User: The target is an ArsR DNA-binding transcription regulator from Corynebacterium.

Target sequence: MIESAAKHDCCSLGPGLLSPQSAQRYAQLFKVLADPIRLQLLSHIADTGCDPLTVNELTERTGLSQSTVSHHLGKLTEAGLLEKKRQGRFVTHTVVAPTFRDLCSVLSLG

Starting minibinder, 78 residues: SERERANREMERAFRDLAQATREARRQGKLSPGDKWLIDLGTAAGNFVLAAPNEVPLDLQRAATDLLNLLRDLIRSKL

Co-folded model of the target and the binder:
């Protein structure tokens, strides 16, 4: 509840929130999110927010091929929605919470 | 108009998602990840509906697609 007043104030000040550049950026993010495979992957990753998942774990949970999972994780990472991390010889992906928090703040203020 | 139709489609998508969410919550079938994605989609829908004439049509359609895909994801768990 502490953040609600700040969110209202920021939105009321923001004609730049709907600038052509901002609108185009958010449209691109929504298009990346509007994919059933990417939503499925995000749901699993967010479900274990404290425990990063490997590509192999995601293939096991989804039944998708490793190449399909890796492709869609790449798209999410390129959009800034996931962060790719190397832990030894394994690669994991975690949700970029600040990116999602900023997106939700902009969307709820609109 | 095309804008008015897009607005109605967004509102319908929002209601459909809310209905599916309510049913899934009642059955205890929402994971934390599902709830988080629903919050994101709800924020997207509210953002578009708060300023429907100022949001580019492409953004509105993408948000509608997101809401409908989330509805389908939730329904697949029922």
């Amino acid at each position: 509840m502490i953040e609600s007043a700040a969110k209202h104030d920021c939105c009321s000040l923001g004609p730049g929130l709907l600038s052509p550049q901002s609108a185009q950026r958010y449209a691109q993010l929504f298009k990346v999110l509007a994919d059933p495979i990417r939503l499925q992957l995000l749901s699993h990753i967010a479900d274990t927010g404290c425990d990063p998942l490997t590509v192999n774990e995601l293939t096991e949970r989804t039944g998708l091929s490793q190449s399909t999972v890796s492709h869609h994780l790449g798209k999410l990472t390129e959009a800034g929605l996931l962060e790719k991390k190397r832990q030894g010889r394994f690669v994991t992906h975690t949700v970029v919470a600040p990116t999602f928090r900023d997106l939700c703040s902009v969307l709820s203020l609109g | 108009s095309e804008r008015e139709r897009a607005n109605r489609e967004m509102e319908r998508a929002f209601r459909d998602l809310a209905q599916a969410t309510r049913e899934a919550r009642r059955q205890g079938k929402l994971s934390p990840g599902d709830k988080w994605l629903i919050d994101l989609g709800t924020a997207a829908g509210n953002f578009v509906l708060a300023a429907p004439n100022e949001v580019p049509l492409d953004l509105q359609r993408a948000a509608t697609d997101l809401l409908n895909l989330l509805r389908d994801l939730i329904r697949s768990k029922l």

What is the site like?

Reply: It is largely helical, mixing hydrophobic target residues such as Phe30, Leu39 and Leu107 with polar ones such as Lys31, Ser43 and Asp47. All complexes here are modeled and all binding outcomes predicted, not measured. The starting binder, our first running best, cannot be placed reliably on the target.

User: The first candidate makes the change Leu66Glu in the binder's third helix. What happens?

Reply: Leu66 has no established partners, and the predicted effect is negative. The glutamate's placement is uncertain too, but a charge would be costly if this position needs to be buried.

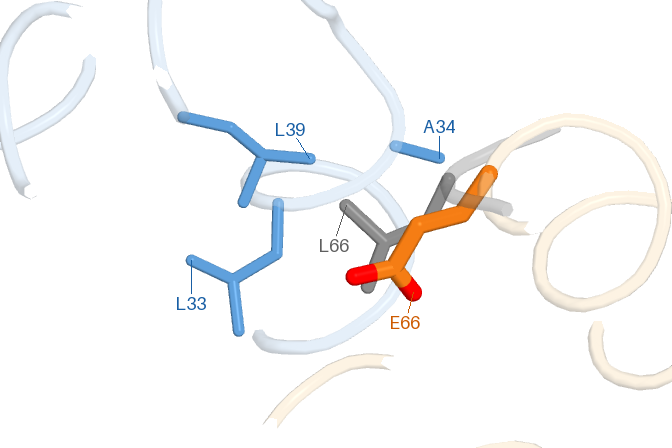
Leu66Glu is shown with the old side chain gray, the new one orange, and target Leu33, Ala34 and Leu39 blue. Here and below, any dashes link polar atoms that lie close in one sampled model; some don't hold up in repeat predictions, and the text doesn't count them.

User: What about Leu37Ala in helix 2 with Asp65Val in helix 3?

Reply: Neither original residue has known contacts. This candidate underperforms in silico and has no dependable pose. Lost leucine bulk or valine's poor fit to helices could be responsible.

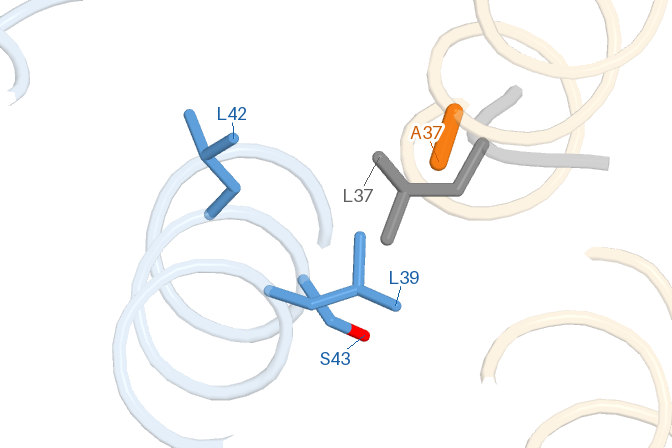
Leu37Ala appears with target Leu39, Leu42 and Ser43.

User: And Leu40Arg in helix 2 with Leu59Phe in helix 3?

Reply: What these leucines touch is unresolved. By the model, the pair makes binding less likely. A new charge and a larger ring arrive together, with no reliable structure to separate their effects.

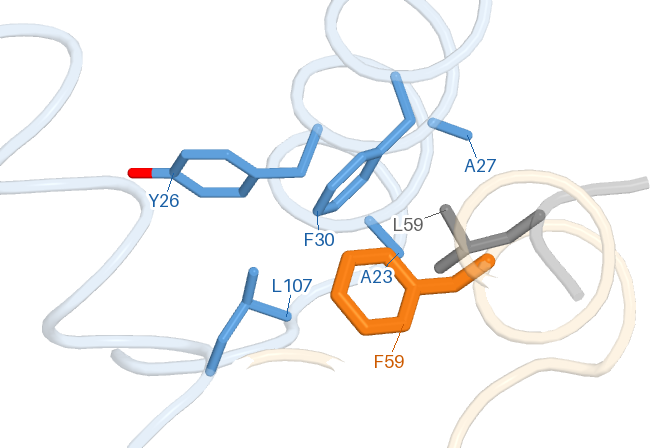
Leu59Phe is drawn with target Ala23, Tyr26, Ala27 and Phe30.

User: How does Leu37His do alone?

Reply: It replaces a helix 2 leucine of uncertain contacts, and it underperforms in silico. Histidine's partners are equally unclear, though both this and the alanine candidate fit a preference for a sizeable hydrophobic side chain.

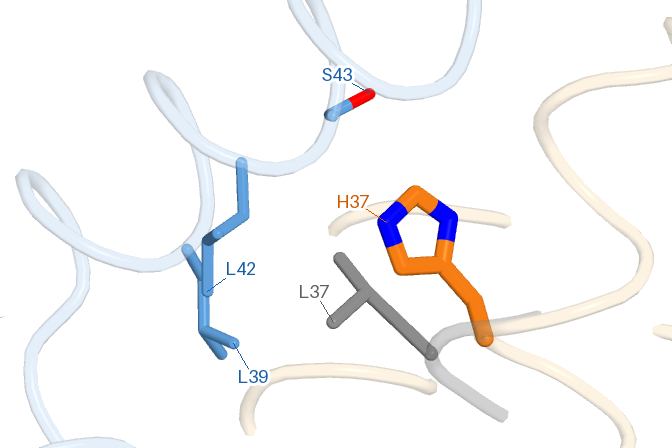
Leu37His is shown beside target Leu39, Leu42 and Ser43.

User: Next is Glu54Gly in a loop, with Ala62Gln in helix 3.

Reply: No contacts can be assigned to either original residue. The predicted effect is negative, and the pose remains unsettled. Glycine may loosen the loop, or glutamine may need more room than alanine leaves.

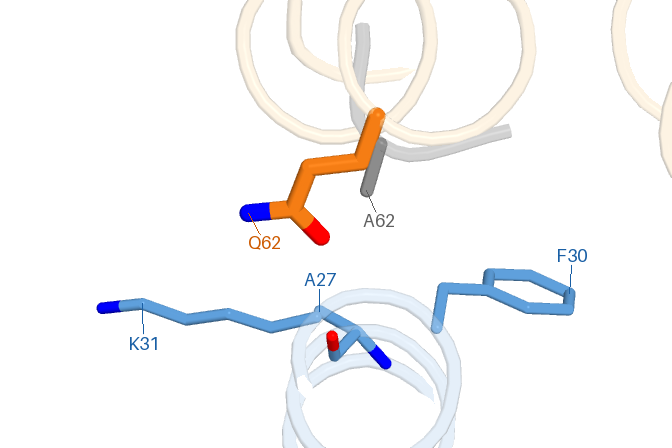
Ala62Gln appears with target Ala27, Phe30 and Lys31.

User: What does Ala43Val do in helix 2?

Reply: The alanine's neighbors on the target are unknown. The predicted effect is about neutral, so the start remains the running best. Valine cannot be placed either, but a little extra bulk seems tolerated.

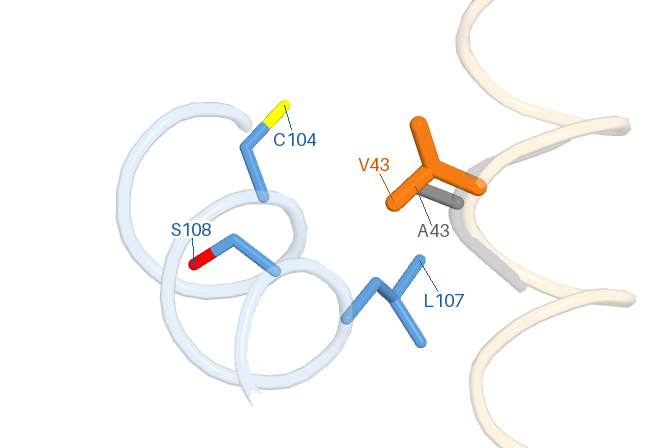
Ala43Val is drawn with target Cys104, Leu107 and Ser108.

User: How about Gly33Gln in helix 2 and Glu54Leu in the loop?

Reply: Both positions lack trustworthy contacts to begin with. This candidate is less likely to bind, by the model. With its pose also uncertain, crowding at position 33 and the loss of a loop charge are only possibilities.

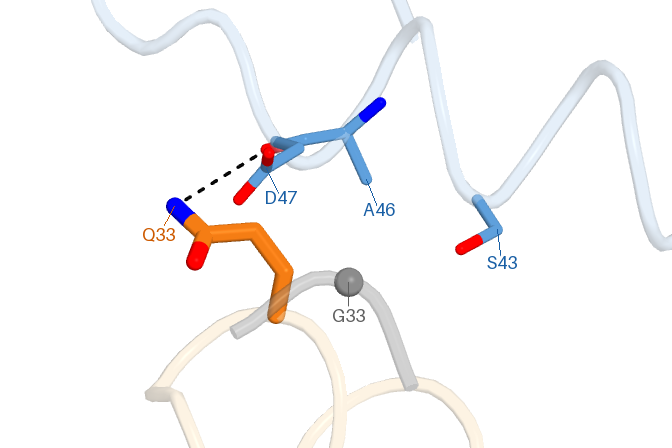
Gly33Gln is shown with target Ser43, Ala46 and Asp47.

User: Suppose helix 2 takes both Trp36Glu and Phe47Tyr.

Reply: Neither original ring has a defined partner. The candidate underperforms in silico, with no credible contacts to explain why. Both changes add polarity, which might weaken a hydrophobic face.

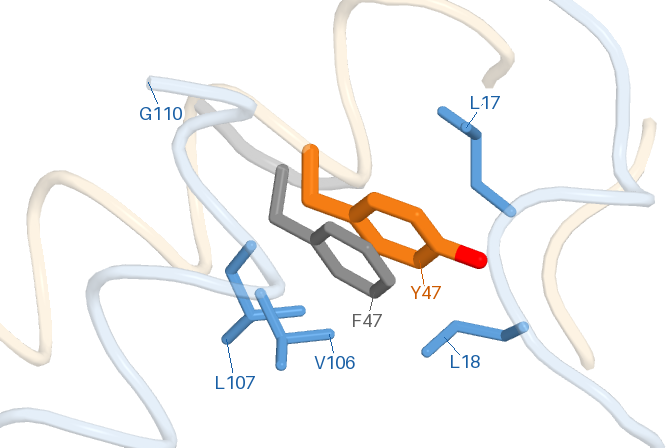
Phe47Tyr appears with target Leu17, Leu18, Val106 and Leu107.

User: What about Phe47Asp in helix 2 with Asp65Phe in helix 3?

Reply: The old contacts are again undetermined, and the predicted effect is negative. No firm pose emerges. The swap preserves overall composition, suggesting that where the ring and charge sit matters.

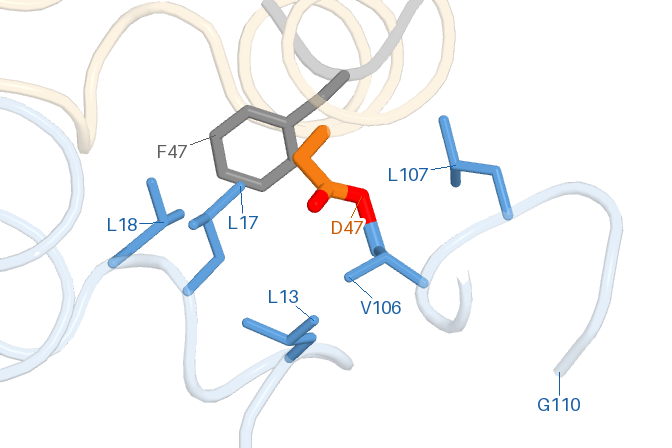
Phe47Asp is drawn with target Leu17, Leu18, Val106 and Leu107.

User: And Asp58Ala with Leu70Tyr, both in helix 3?

Reply: The starting model leaves their partners open. Binding is predicted to be less likely. Removing a useful charge or introducing an awkward ring could explain it, but the new pose is too uncertain to tell.

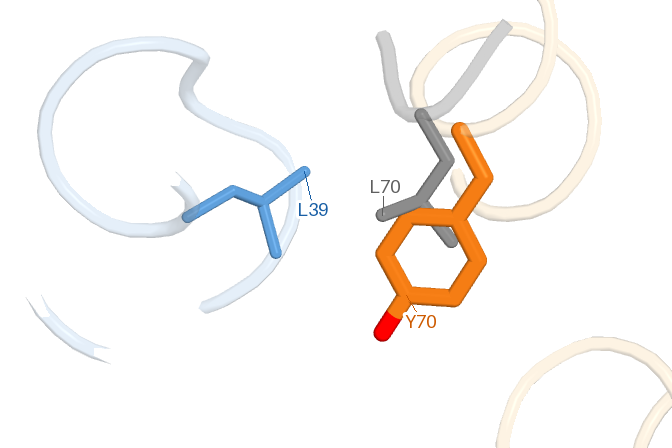
Leu70Tyr is shown beside target Leu39.

User: How do Ala51Leu in the loop and Leu59Val in helix 3 fare?

Reply: Neither old side chain is reliably located against the target. Together the changes underperform in silico, and placement stays doubtful. Valine's shorter reach may matter, though the loop change could equally be responsible.

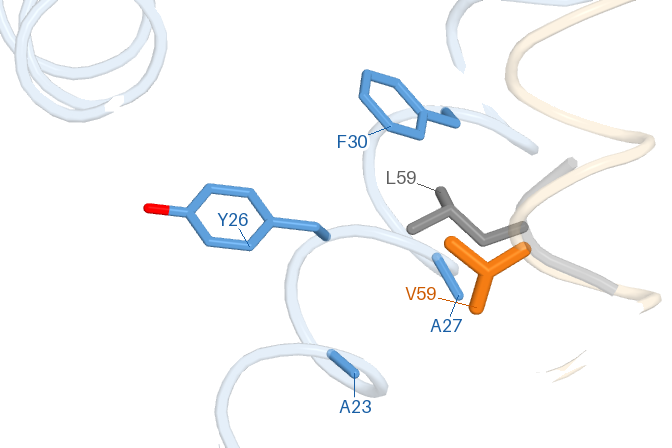
Leu59Val appears with target Ala23, Tyr26, Ala27 and Phe30.

User: What if Gly33Glu accompanies Phe47Tyr in helix 2?

Reply: Their original contacts are unknown, and the predicted effect is negative. The structure offers no explanation. Every candidate altering either position has fallen behind, although none isolates either one.

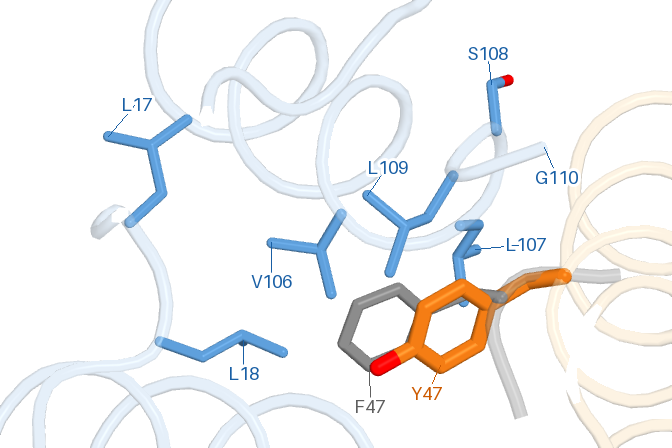
Phe47Tyr is drawn with target Leu17, Leu18, Leu107 and Gly110.

User: What about Ala51Arg in the loop with Leu73Tyr in helix 3?

Reply: Neither Ala51 nor Leu73 has established partners. This candidate outperforms the start in silico by a large margin and becomes the running best, so both changes carry forward. Binder Tyr73 rests against target Gln40, while Arg51 only grazes target Pro15. Tyrosine's broad ring and polar tip may suit a partly polar surface, but the gain belongs to the pair.

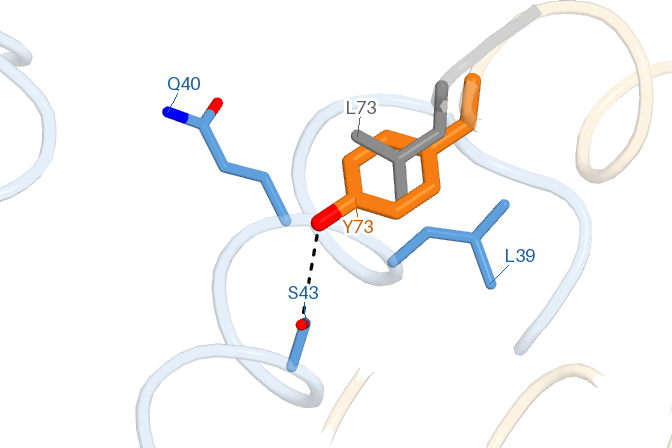
Leu73Tyr is shown with target Leu39, Gln40 and Ser43.

User: On that background, what does Leu69Ala do in helix 3?

Reply: Leu69 lies against target Ala34 and Pro36. The predicted effect is strongly positive, and the change joins the running best. Ala69 keeps both partners and adds target Asp35. Elsewhere, binder Ser31 gains a hydrogen bond to target Ser43, and binder Tyr73 reaches target Pro36 and Leu39. The smaller side chain probably lets the helix settle closer, bringing other residues into contact.

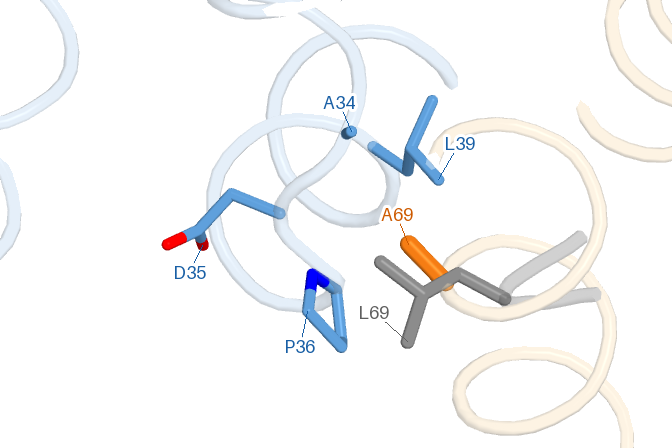
Leu69Ala appears with target Ala34, Asp35, Pro36 and Leu39.

User: Next come Ala43Lys in helix 2 and Leu59Phe in helix 3.

Reply: Ala43 touches target Leu107, and Leu59 meets target Leu17, Tyr26, Ala27 and Phe30. By the model, this candidate is more likely to bind, so both changes enter the running best.

Lys43 retains the Leu107 contact, plausibly through its hydrocarbon stem, while Phe59 nestles among target Leu18, Ala23, Tyr26 and Phe30. Binder Phe47 and Val55 gain contact with target Leu18, and binder Pro56 with target Ala23. In exchange, binder Leu66 loses target Ala34, and binder Tyr73 loses target Ser43. A ring may suit this aromatic patch, but neither change is isolated. Phe59 also appears in the underperforming Leu40Arg candidate, so context matters.

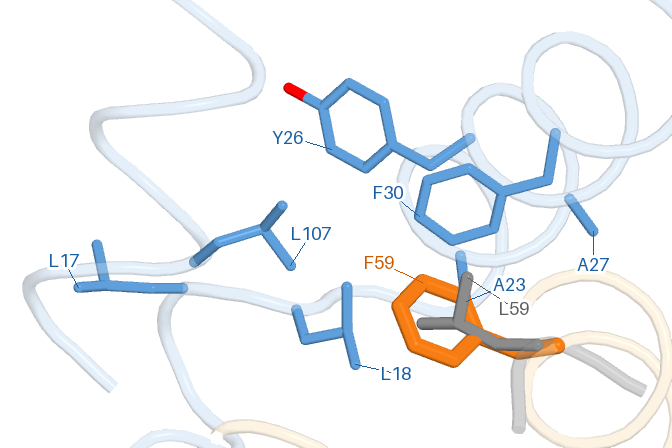
Leu59Phe is drawn with target Leu18, Ala23, Tyr26 and Phe30.

User: What follows from Lys43Met?

Reply: This helix 2 lysine leans on target Leu107. The predicted effect is roughly neutral, and the running best keeps lysine. Methionine touches target Cys104, Leu107 and Ser108, while binder Val55 loses target Leu18. As with valine earlier, the position seems permissive, and a wider set of contacts need not improve the prediction.

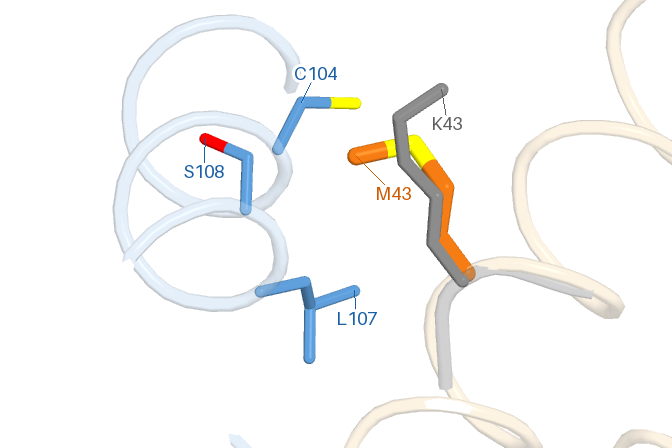
Lys43Met is shown with target Cys104, Leu107 and Ser108.

User: And Ala44Leu in helix 2 with Phe59Trp in helix 3?

Reply: Ala44 contacts target Phe30, which Phe59 also meets along with target Leu18, Ala23 and Tyr26. The candidate performs about the same in silico, and neither change is kept. Leu44 adds target Leu107, while Trp59 trades target Leu18 for Ala27. Binder Tyr73 regains target Ser43, but binder Val55 loses target Leu18. The extra bulk seems to rearrange the packing without improving it.

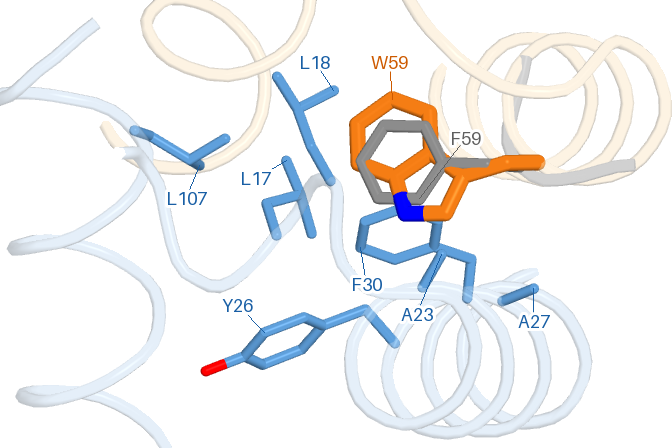
Phe59Trp appears with target Leu18, Ala23, Tyr26, Ala27 and Phe30.

User: Which design is best overall?

Reply: The one carrying Ala43Lys, Ala51Arg, Leu59Phe, Leu69Ala and Leu73Tyr. It far outperforms the start in silico, and its interface is predicted with confidence.

Final sequence: SERERANREMERAFRDLAQATREARRQGKLSPGDKWLIDLGTKAGNFVLARPNEVPLDFQRAATDLLNALRDYIRSKL

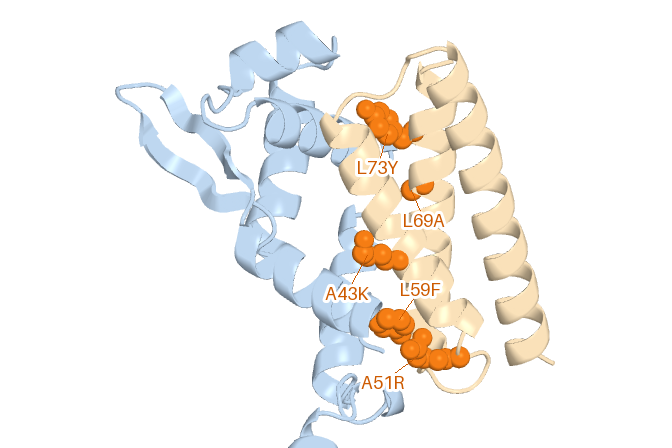
The whole final complex shows the target in pale blue and the binder in pale orange, with side chains that differ from the start as orange spheres.

User: So what does this target want from a binder?

Reply: The predictions favor a hydrophobic face spread over two helices. On binder helix 2, Trp36 covers target Leu42, Ala46 and Phe100; Leu37 meets target Leu39, Leu42 and Ser43; Leu40 meets target Phe100 and Leu103; and Phe47 spans target Leu18 and Leu107. On helix 3, Phe59 and Leu66 flank target Phe30, while Leu70 and Tyr73 share target Leu39. Small residues fit between the large ones, notably binder Ala62 against target Phe30 and binder Ala69 against target Pro36.

Polar contacts border this face. Binder Ser31 and Asp34 hydrogen-bond to target Ser43, and Ser31 and the Gly33 backbone to target Asp47. Binder Asp58 forms a salt bridge with target Lys31, and binder Arg51 hydrogen-bonds to the backbone of target Gly110. Binder position 43 accepts varied side chains.

Single changes argue against glutamate at binder position 66, histidine at 37 and leucine's bulk at 69. More tentatively, since the evidence comes from pairs, the predictions favor avoiding added polarity at 36, 40 and 47, keeping 33 and 62 small, and preserving the negative charge at 58.